# Designing a minibinder for an IclR family regulator

The target is an IclR family transcriptional regulator from Alphaproteobacteria.

Target sequence: MNDNVKSAARVLDILELLARSDEPMALKDLVSVLALPKSSAHALLRTLQSRGYVERDAADRYALNESMRQSAGWIGGPEAHLAAVARPVMEQLRDELEESVFLGVREARGDVKVIAKAVSRAAIRYDSDDPDPRTAYCTGMGRILLAFWDKKSTAAYLIRNRFRAHTPRTVTDPAKLRAILAKVAADGYAVVEEEYVLGGSATAAPVFGANGTVVAALNVGTVSARYPAAKPRIIAGVVRAAATISQRLGYRRAA

Starting binder sequence: MRYTLEEIRELFDTAAREVESKKGERDKIVIDPEKFRREYAGNPEALAALDALMDFRDRFRRR

Predicted starting complex, target first:
């Protein structure tokens, strides 16, 4: 009698088969090769897809996620890969600016999950370990992610969200927020001064994936007292660093 | 990174405002007192400013 957990073994069999296949595979072929019940194979593939291990193409064929196929450091899915690519660039930016650097991704409801940070070594610094998700409408990362989201999703966020004033400076008017997001999209960076926390200022820029969509926001969090003098340097730095991360993810901007 | 005394006072005023505005939440403006004391060891006014801020934060939080 086989002591293996059947569903676990089947997951491994699917991953190993896809790893050795030169082409994406249709469900019927996976079922045939692995001798699996069709409904079981379909359920396992959906689980693998939802966890970021497997992708389905336009012809309903399955393959390993491209990043997983290309990197031994891929364990933990696309977010782990993104953080690994970004971290050296974030550390260099933190050291150049002497300010804290954060990388955030969009959660399904539109708020922000922080997936990496490089904290400033300064004696007086911005550092946040707030639980995720972080409020999108009043953070630099959140404004980038909202500004570059599809228009329907951003509109839905602004309609359903209950806007709380985190500080007396927080913009809570949806009409003003729409105007701010339009400007962020046009400028290619976001500045938020003391709307999330008094004494903190944020400067953020978009990180593009290979397909040209924004997959993350890179943010510099700084103590507001030193921000006016440093602002142009911080904007230039975060925009350049975000572009470097984007290039390393396979993004190419047309000449 | 070296600040003038005026810049230190400005930074510390910012930190005090954070404490006053967000009772019960963790400070996001972090002050590392050991690192500050090492960096400003020859500046008694800066060290006194640090001591005053740290004492203010401790008293405010005990409320």
């Amino acid at each position: 009698m086989n002591d293996n957990v059947k569903s676990a073994a089947r997951v491994l069999d699917i991953l190993e088969l896809l790893a050795r296949s030169d082409e994406p595979m249709a469900l019927k072929d996976l079922v045939s090769v692995l001798a699996l019940p069709k409904s079981s194979a379909h359920a396992l593939l959906r689980t693998l897809q939802s966890r970021g291990y497997v992708e389905r193409d336009a012809a309903d064929r399955y393959a390993l996620n491209e990043s997983m196929r290309q990197s031994a450091g891929w364990i933990g899915g696309p977010e782990a890969h993104l953080a690994a690519v970004a971290r050296p660039v974030m550390e260099q930016l933190r050291d150049e600016l002497e300010e804290s650097v954060f990388l955030g991704v969009r959660e399904a409801r539109g708020d922000v999950k922080v997936i990496a940070k490089a904290v400033s070594r300064a004696a007086i610094r911005y550092d946040s370990d707030d639980p995720d998700p972080r409020t999108a409408y009043c953070t630099g990362m959140g404004r980038i992610l909202l500004a570059f989201w599809d228009k329907k999703s951003t509109a839905a966020y602004l309609i359903r969200n209950r806007f709380r004033a985190h500080t007396p400076r927080t913009v809570t008017d949806p009409a003003k927020l729409r105007a701010i997001l339009a400007k962020v999209a046009a400028d290619g960076y976001a500045v938020v001064e003391e709307e999330y926390v008094l004494g903190g200022s944020a400067t953020a820029a978009p990180v593009f994936g290979a397909n040209g969509t924004v997959v993350a926001a890179l943010n510099v969090g700084t103590v507001s007292a030193r921000y006016p003098a440093a602002k142009p340097r911080i904007i230039a730095g975060v925009v350049r660093a975000a572009a470097t991360i984007s290039q390393r993810l396979g993004y190419r901007r047309a000449a | 990174m070296r600040y003038t005394l005026e810049e230190i006072r400005e930074l510390f005023d910012t930190a005090a405002r954070e404490v006053e505005s967000k009772k019960g939440e963790r400070d996001k403006i972090v002050i590392d007192p050991e690192k500050f004391r090492r960096e400003y060891a020859g500046n008694p006014e800066a060290l006194a400013a640090l001591d005053a801020l740290m004492d203010f934060r401790d008293r405010f939080r005990r409320r």

Every structure and outcome here comes from prediction, and none has been measured.

## Candidate 1

Problem: The binder takes aspartate in place of Tyr3, tryptophan in place of Val30 and valine in place of Phe36. The old residues contact target Arg226, Arg125 and Ile124, respectively. How does it fare?

Solution: It ranks lower, so the starting design remains the parent, the best so far. No binding geometry is reliably predicted. Removing two aromatic rings may cost packing, but no mutation can be singled out.

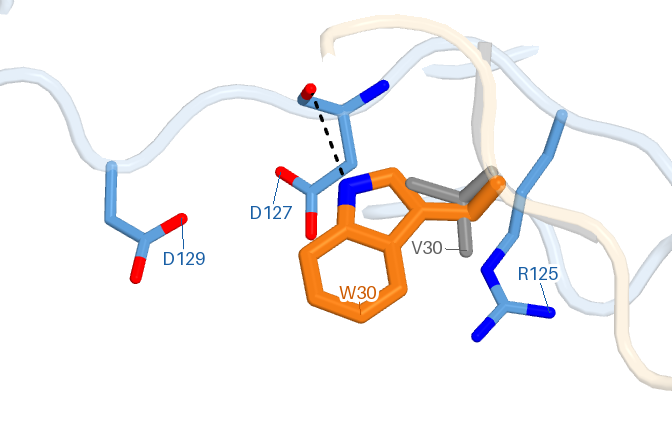
Tryptophan (orange) in place of binder Val30 (gray), with target Arg125, Asp127 and Asp129 (blue). Here and below, any dashes link polar atoms that lie close in one sampled model; the text goes by what most predictions agree on, which may be fewer bonds.

## Candidate 2

Problem: Binder Arg17 grazes target Glu194 and Leu198, while binder Val30 and Asp32 make backbone hydrogen bonds with target Arg125 and Ala123. What comes of asparagine in place of Arg17, phenylalanine in place of Val30 and serine in place of Asp32?

Solution: Predicted affinity holds about level, and the parent stays. Both backbone bonds survive, plausibly because they need no particular side chain. Phe30 adds packing against target Asp127, while binder Lys28 loses several contacts.

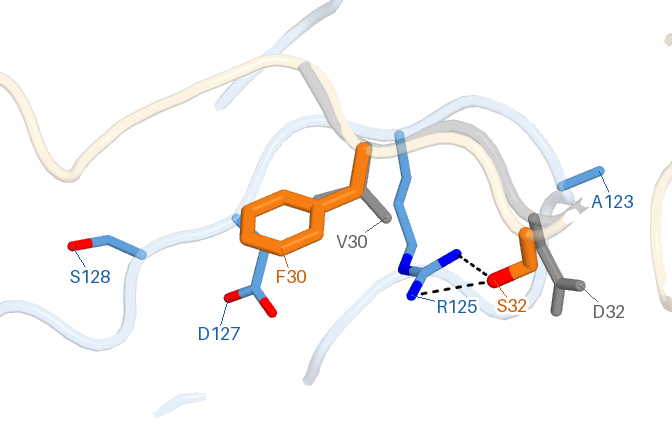
Phenylalanine in place of Val30 and serine in place of Asp32, with target Ala123, Arg125 and Asp127.

## Candidate 3

Problem: Ser21, in the binder's first helix, only brushes target Leu198. Does glutamine in place of Ser21 matter?

Solution: The ranking hardly moves, and the mutation is dropped. The longer side chain still only skims Leu198, apparently finding no firm partner.

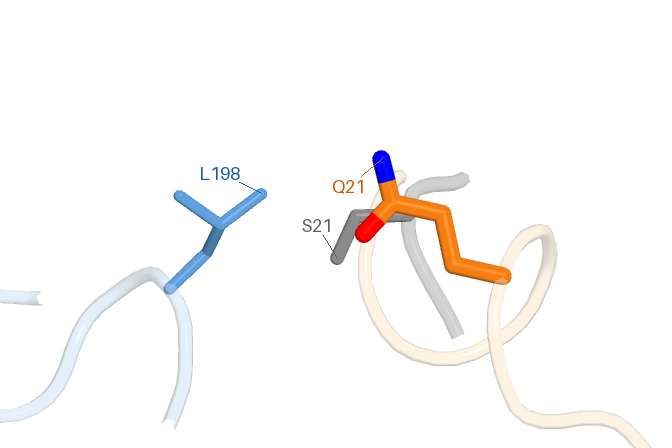
Glutamine in place of Ser21, with target Leu198.

## Candidate 4

Problem: Binder Arg26 rests against target Asp129. Target Ala123 pairs with the backbone of binder Asp32 and lightly meets binder Glu39. What about glutamine in place of Arg26, lysine in place of Asp32 and histidine in place of Glu39?

Solution: Predicted affinity falls, leaving the parent unchanged. The binder's placement is uncertain, so repulsion between Lys32 and target Arg125 is only a guess.

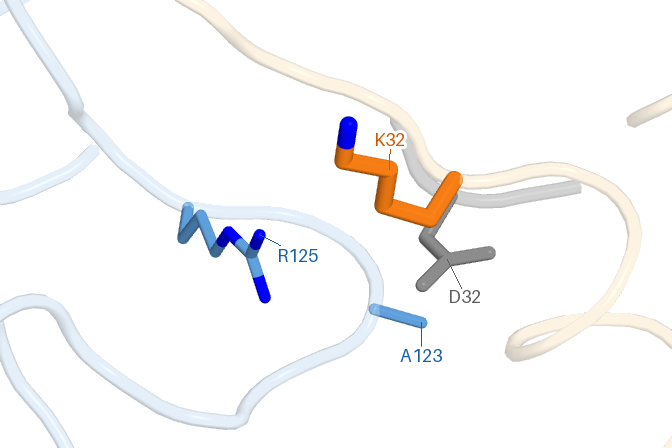
Lysine in place of Asp32, with target Ala123 and Arg125.

## Candidate 5

Problem: Lys28, in a binder loop, touches target Tyr126, Ser128, Tyr196 and Val197, forms a salt bridge with Asp130 and pairs backbones with Asp127. What does serine in place of Lys28 do?

Solution: The candidate ranks higher and becomes the parent. Ser28 keeps only the backbone bond and the packing with target Tyr126 and Val197. The contacts do not explain the gain, though a small side chain may fit with less strain.

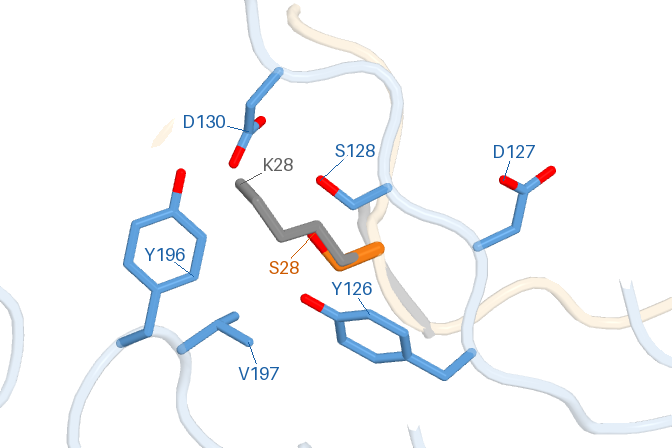
Serine in place of Lys28, with target Tyr126, Asp127, Asp130 and Val197.

## Candidate 6

Problem: Binder Leu11 lies against target Ile124 and Val223, Thr14 against target Leu198, and Ile29 against target Gly199. How does this patch take arginine in place of Leu11, isoleucine in place of Thr14 and threonine in place of Ile29?

Solution: The design ranks lower and is set aside, with no dependable model of the complex. Added charge and polarity may suit this largely nonpolar surface poorly.

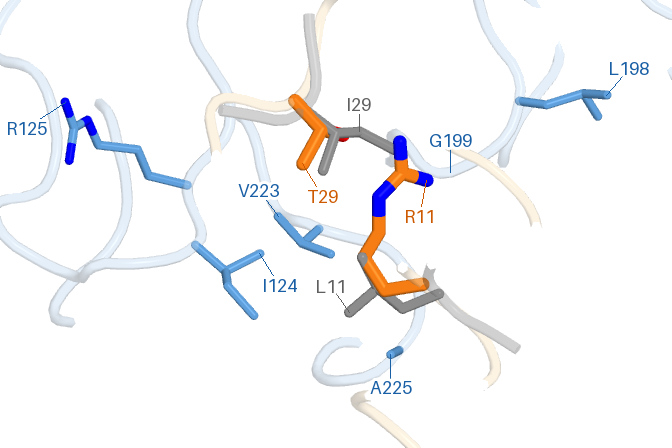
Threonine in place of Ile29 and arginine in place of Leu11, with target Ile124, Gly199 and Val223.

## Candidate 7

Problem: Binder Leu11 and Thr14 cover that same patch, and Phe36 meets target Ala123 and Ile124. What follows from arginine in place of Leu11, lysine in place of Thr14 and leucine in place of Phe36?

Solution: Predicted affinity falls sharply, and the parent stands. Again the binder cannot be placed reliably. Arg11, shared with candidate 6, is a suspect because burying charge is costly, but it is not tested alone.

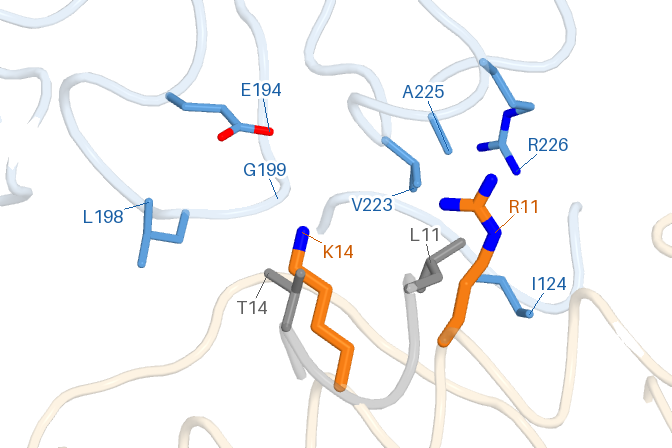
Arginine in place of Leu11 and lysine in place of Thr14, with target Ile124, Leu198 and Val223.

## Candidate 8

Problem: Binder Thr14 leans on target Leu198. What happens with tyrosine in place of Thr14?

Solution: The candidate roughly ties with the parent and is not kept. Tyr14 hydrogen-bonds to target Glu194 and lies against Leu198 and Gly199. There seems to be room for a ring, but the added contacts bring no clear benefit.

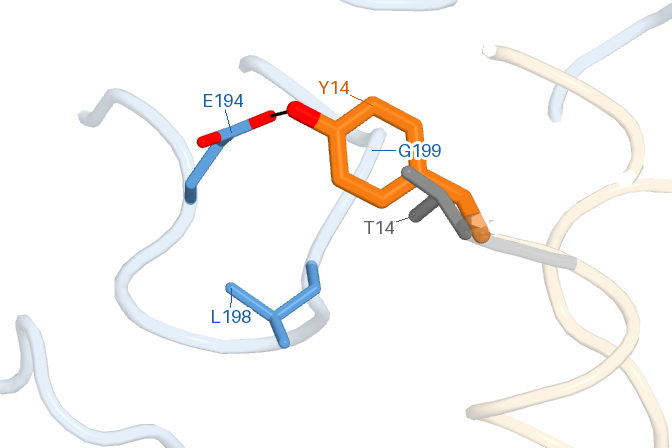
Tyrosine in place of Thr14, with target Glu194, Leu198 and Gly199.

## Candidate 9

Problem: The binder's first helix receives glutamine in place of Leu11, serine in place of Thr14 and glutamine in place of Ser21. Leu11 touches target Ile124 and Val223, Thr14 touches target Leu198, and Ser21 has no lasting partner. Where does this rank?

Solution: Far higher, making it the parent. Gln11 keeps leucine's contacts, reaches target Ala225 and hydrogen-bonds to target Arg226. Ser14 settles against target Gly199, Gln21 bonds to the backbone of target His166, and binder Arg17 gains a salt bridge with target Glu194. Since Gln21 alone changes little in candidate 3, its new bond may depend on other mutations reseating the helix.

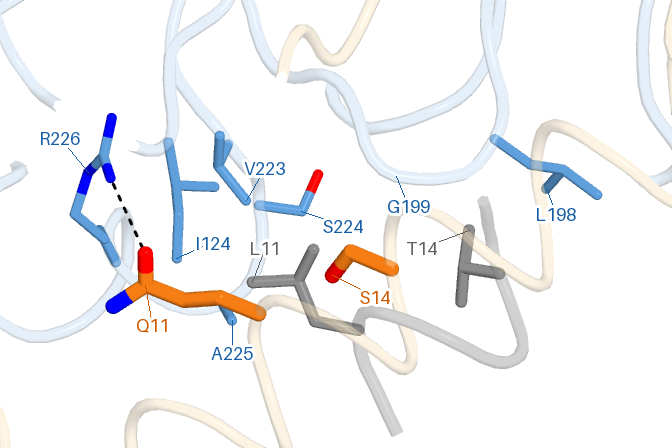
Glutamine in place of Leu11 and serine in place of Thr14, with target Ile124, Gly199, Val223 and Arg226.

## Candidate 10

Problem: Binder Gln21 bonds to the backbone of target His166 and rests on Leu198. How does leucine in place of Gln21 compare?

Solution: Predicted affinity falls, so glutamine stays. Leu21 fits against target Thr167 and Leu198, but its side chain cannot hydrogen-bond. The lost bond probably matters, as may the packing that binder Gln11 and Ser14 lose.

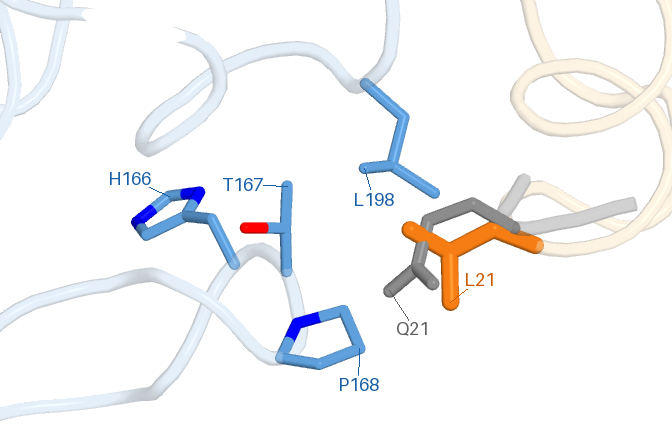
Leucine in place of Gln21, with target His166, Thr167 and Leu198.

## Candidate 11

Problem: Binder Glu18 touches target Val197, and Glu39 grazes target Ala123. Binder Lys35 lies along target Ala122 and Ala123, bonding to the Arg121 backbone. What of tyrosine in place of Glu18, methionine in place of Lys35 and glutamine in place of Glu39?

Solution: This ranks far lower and is discarded. Tyr18 still meets target Val197, while Met35 keeps only target Ala123. Losing lysine's bond may contribute, but the contacts do not explain so large a drop.

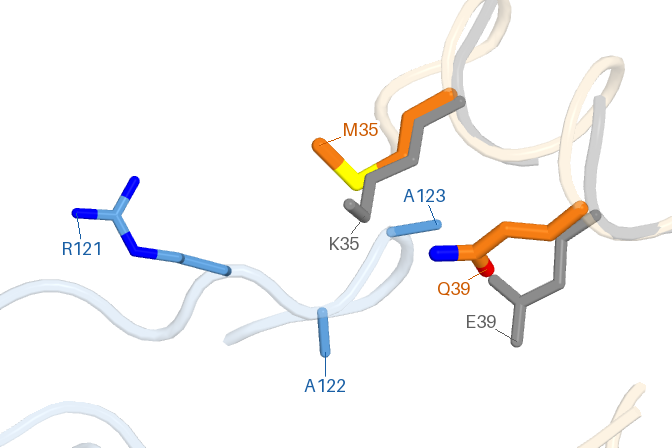
Methionine in place of Lys35 and glutamine in place of Glu39, with target Arg121, Ala122 and Ala123.

## Candidate 12

Problem: Binder Met1 has no stable contact, Glu18 rests on target Val197, and Lys22 skims target Asp130 and Val197. What results from arginine in place of Met1, asparagine in place of Glu18 and arginine in place of Lys22?

Solution: Predicted affinity rises, and all three carry forward. Asn18 hydrogen-bonds to the backbone of target Leu198, and Arg22 forms a salt bridge with target Asp130. These seem likelier contributors than Arg1, which merely brushes target Glu98, though none is isolated.

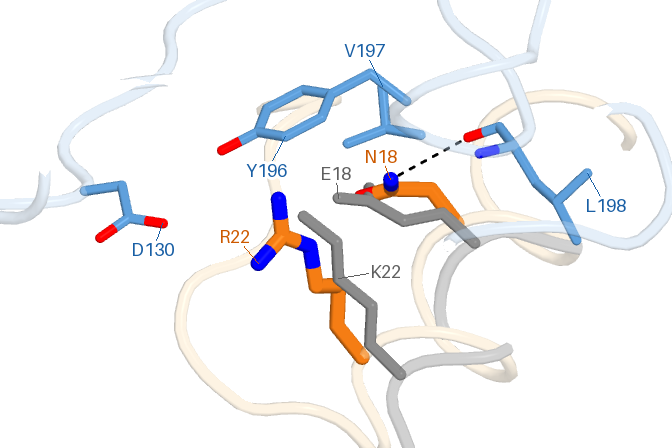
Asparagine in place of Glu18 and arginine in place of Lys22, with target Asp130, Val197 and Leu198.

## Candidate 13

Problem: Binder Asn18 bonds to target Leu198, Val30 contacts target Arg125 and Asp127, and Lys35 touches target Ala122 and Ala123. How do alanine in place of Asn18, leucine in place of Val30 and isoleucine in place of Lys35 fare?

Solution: Together they rank lower, so the parent remains. Ala18 loses the hydrogen bond, Leu30 keeps its backbone pairing but packs less, and Ile35 reaches only target Ala123. These losses may add up.

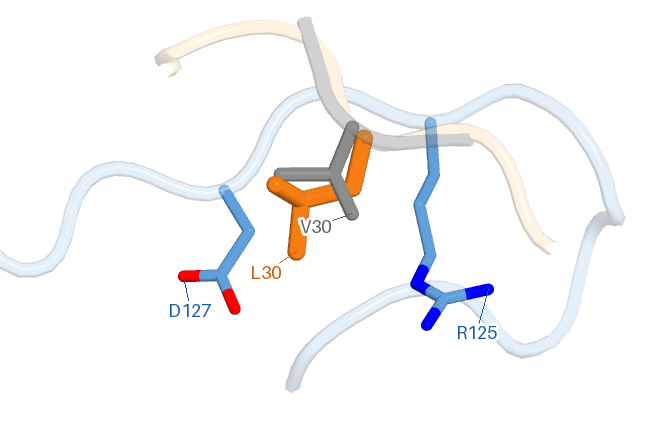
Leucine in place of Val30, with target Arg125 and Asp127.

## Candidate 14

Problem: In the binder's strand, Ile29 meets target Tyr126, Gly199 and Val223, and Ile31 grazes target Ala123 and Ile124. Binder loop residue Asp27 brushes target Asp127. What changes with proline in place of Asp27, valine in place of Ile29 and valine in place of Ile31?

Solution: The candidate ranks higher and takes over as parent. Val29 keeps target Gly199 and Val223, and Val31 now sits against target Ile124. Smaller side chains may let the strand settle, while Pro27, still making little contact, may stiffen the loop.

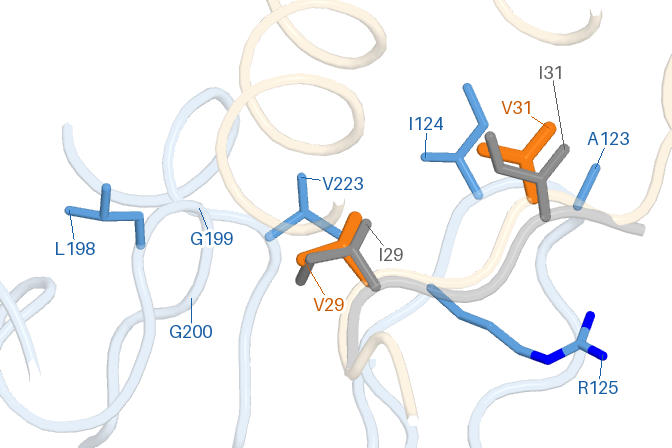
Valine in place of both Ile29 and Ile31, with target Ile124, Gly199 and Val223.

## Candidate 15

Problem: Binder Arg26 holds target Asp129 through a salt bridge and a hydrogen bond, while binder Asp55 and Asp58 have no regular target partner. What is the effect of asparagine in place of Arg26, alanine in place of Asp55 and glutamate in place of Asp58?

Solution: Predicted affinity is essentially unchanged, and the parent stays. Asn26 hydrogen-bonds to target Asp130, perhaps an even trade. The other two, in the third helix, remain unengaged.

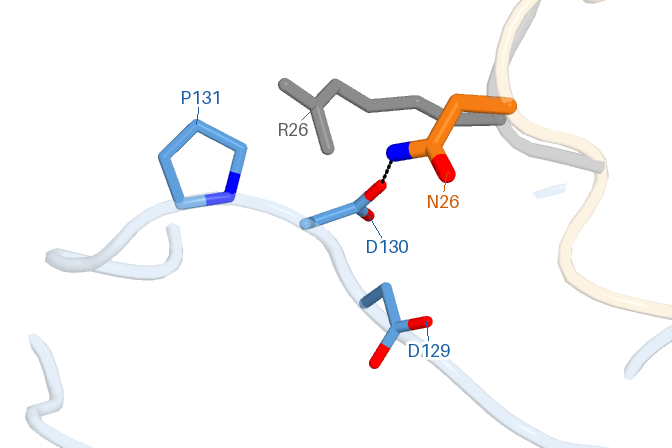
Asparagine in place of Arg26, with target Asp129 and Asp130.

## Candidate 16

Problem: Binder Lys35 bonds to the backbone of target Arg121 and touches Ala122 and Ala123, while binder Arg2 and Glu45 lack persistent target contacts. Do leucine in place of Arg2, leucine in place of Lys35 and aspartate in place of Glu45 shift the ranking?

Solution: It stays about level, and none is kept. Leu35 retains only target Ala123, suggesting that lysine's bond is dispensable and that its loss alone does not explain candidate 11.

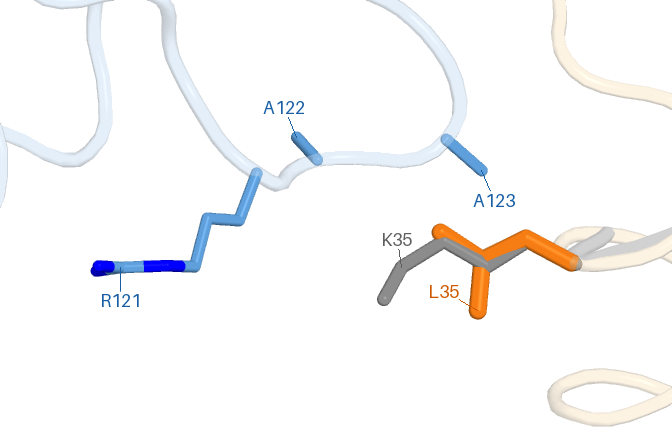
Leucine in place of Lys35, with target Arg121, Ala122 and Ala123.

## Candidate 17

Problem: Binder Gln11 spans target Ile124, Val223, Ala225 and Arg226. Binder Ser14 touches target Gly199 and bonds to the Ala225 backbone, and binder Lys35 contacts target Arg121 through Ala123. What about serine in place of Gln11, lysine in place of Ser14 and methionine in place of Lys35?

Solution: Predicted affinity falls steeply, and the parent is retained. Ser11 reaches only target Ile124, and Met35 only target Ala123. Lys14 takes over binder Arg17's salt bridge with target Glu194 but sits near the like charge of target Arg169. Lost contacts and repulsion may both contribute.

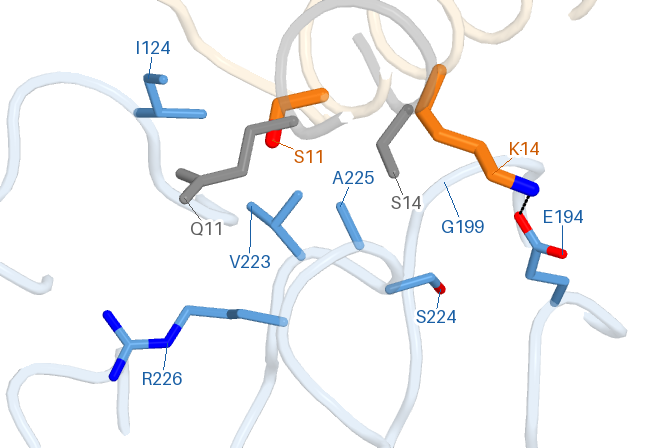
Lysine in place of Ser14 and serine in place of Gln11, with target Ile124, Glu194, Ala225 and Arg226.

## The resulting design

Candidate 14 is the best overall, combining its mutations with those of candidates 5, 9 and 12. It ranks far higher than the start, and its interface is predicted with confidence.

Final sequence: RRYTLEEIREQFDSAARNVEQRKGERPSVVVDPEKFRREYAGNPEALAALDALMDFRDRFRRR

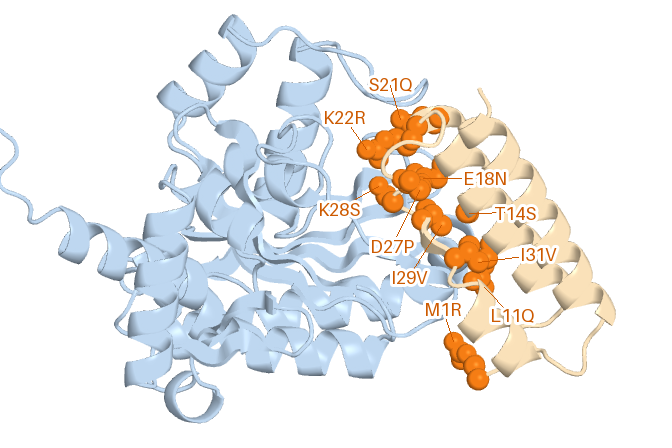
The final complex, with the target pale blue, the binder pale orange and side chains that differ from the start as orange spheres.

## What this target wants

The predictions favor a binder whose backbone at positions 28, 30 and 32 pairs with target Asp127, Arg125 and Ala123. Compact side chains do well here: serine at 28 and, tested together with Pro27, valine at 29 and 31. Binder Phe12, Val31 and Phe36 give target Ile124 a nonpolar cover.

Along the first helix, the models prefer polar side chains that reach specific partners. Gln11 packs widely and bonds to target Arg226, while Ser14, Asn18 and Gln21 bond to the target backbone at Ala225, Leu198 and His166. Binder Arg17 and Arg22 pair with target Glu194 and Asp130. Positions 26 and 35 tolerate some change.

The predictions disfavor leucine at 21. They also go against candidates with positive charge at 11, 14 or 32, a short side chain at 11, methionine at 35 or no aromatic ring at 36, although each of these appears only alongside other mutations.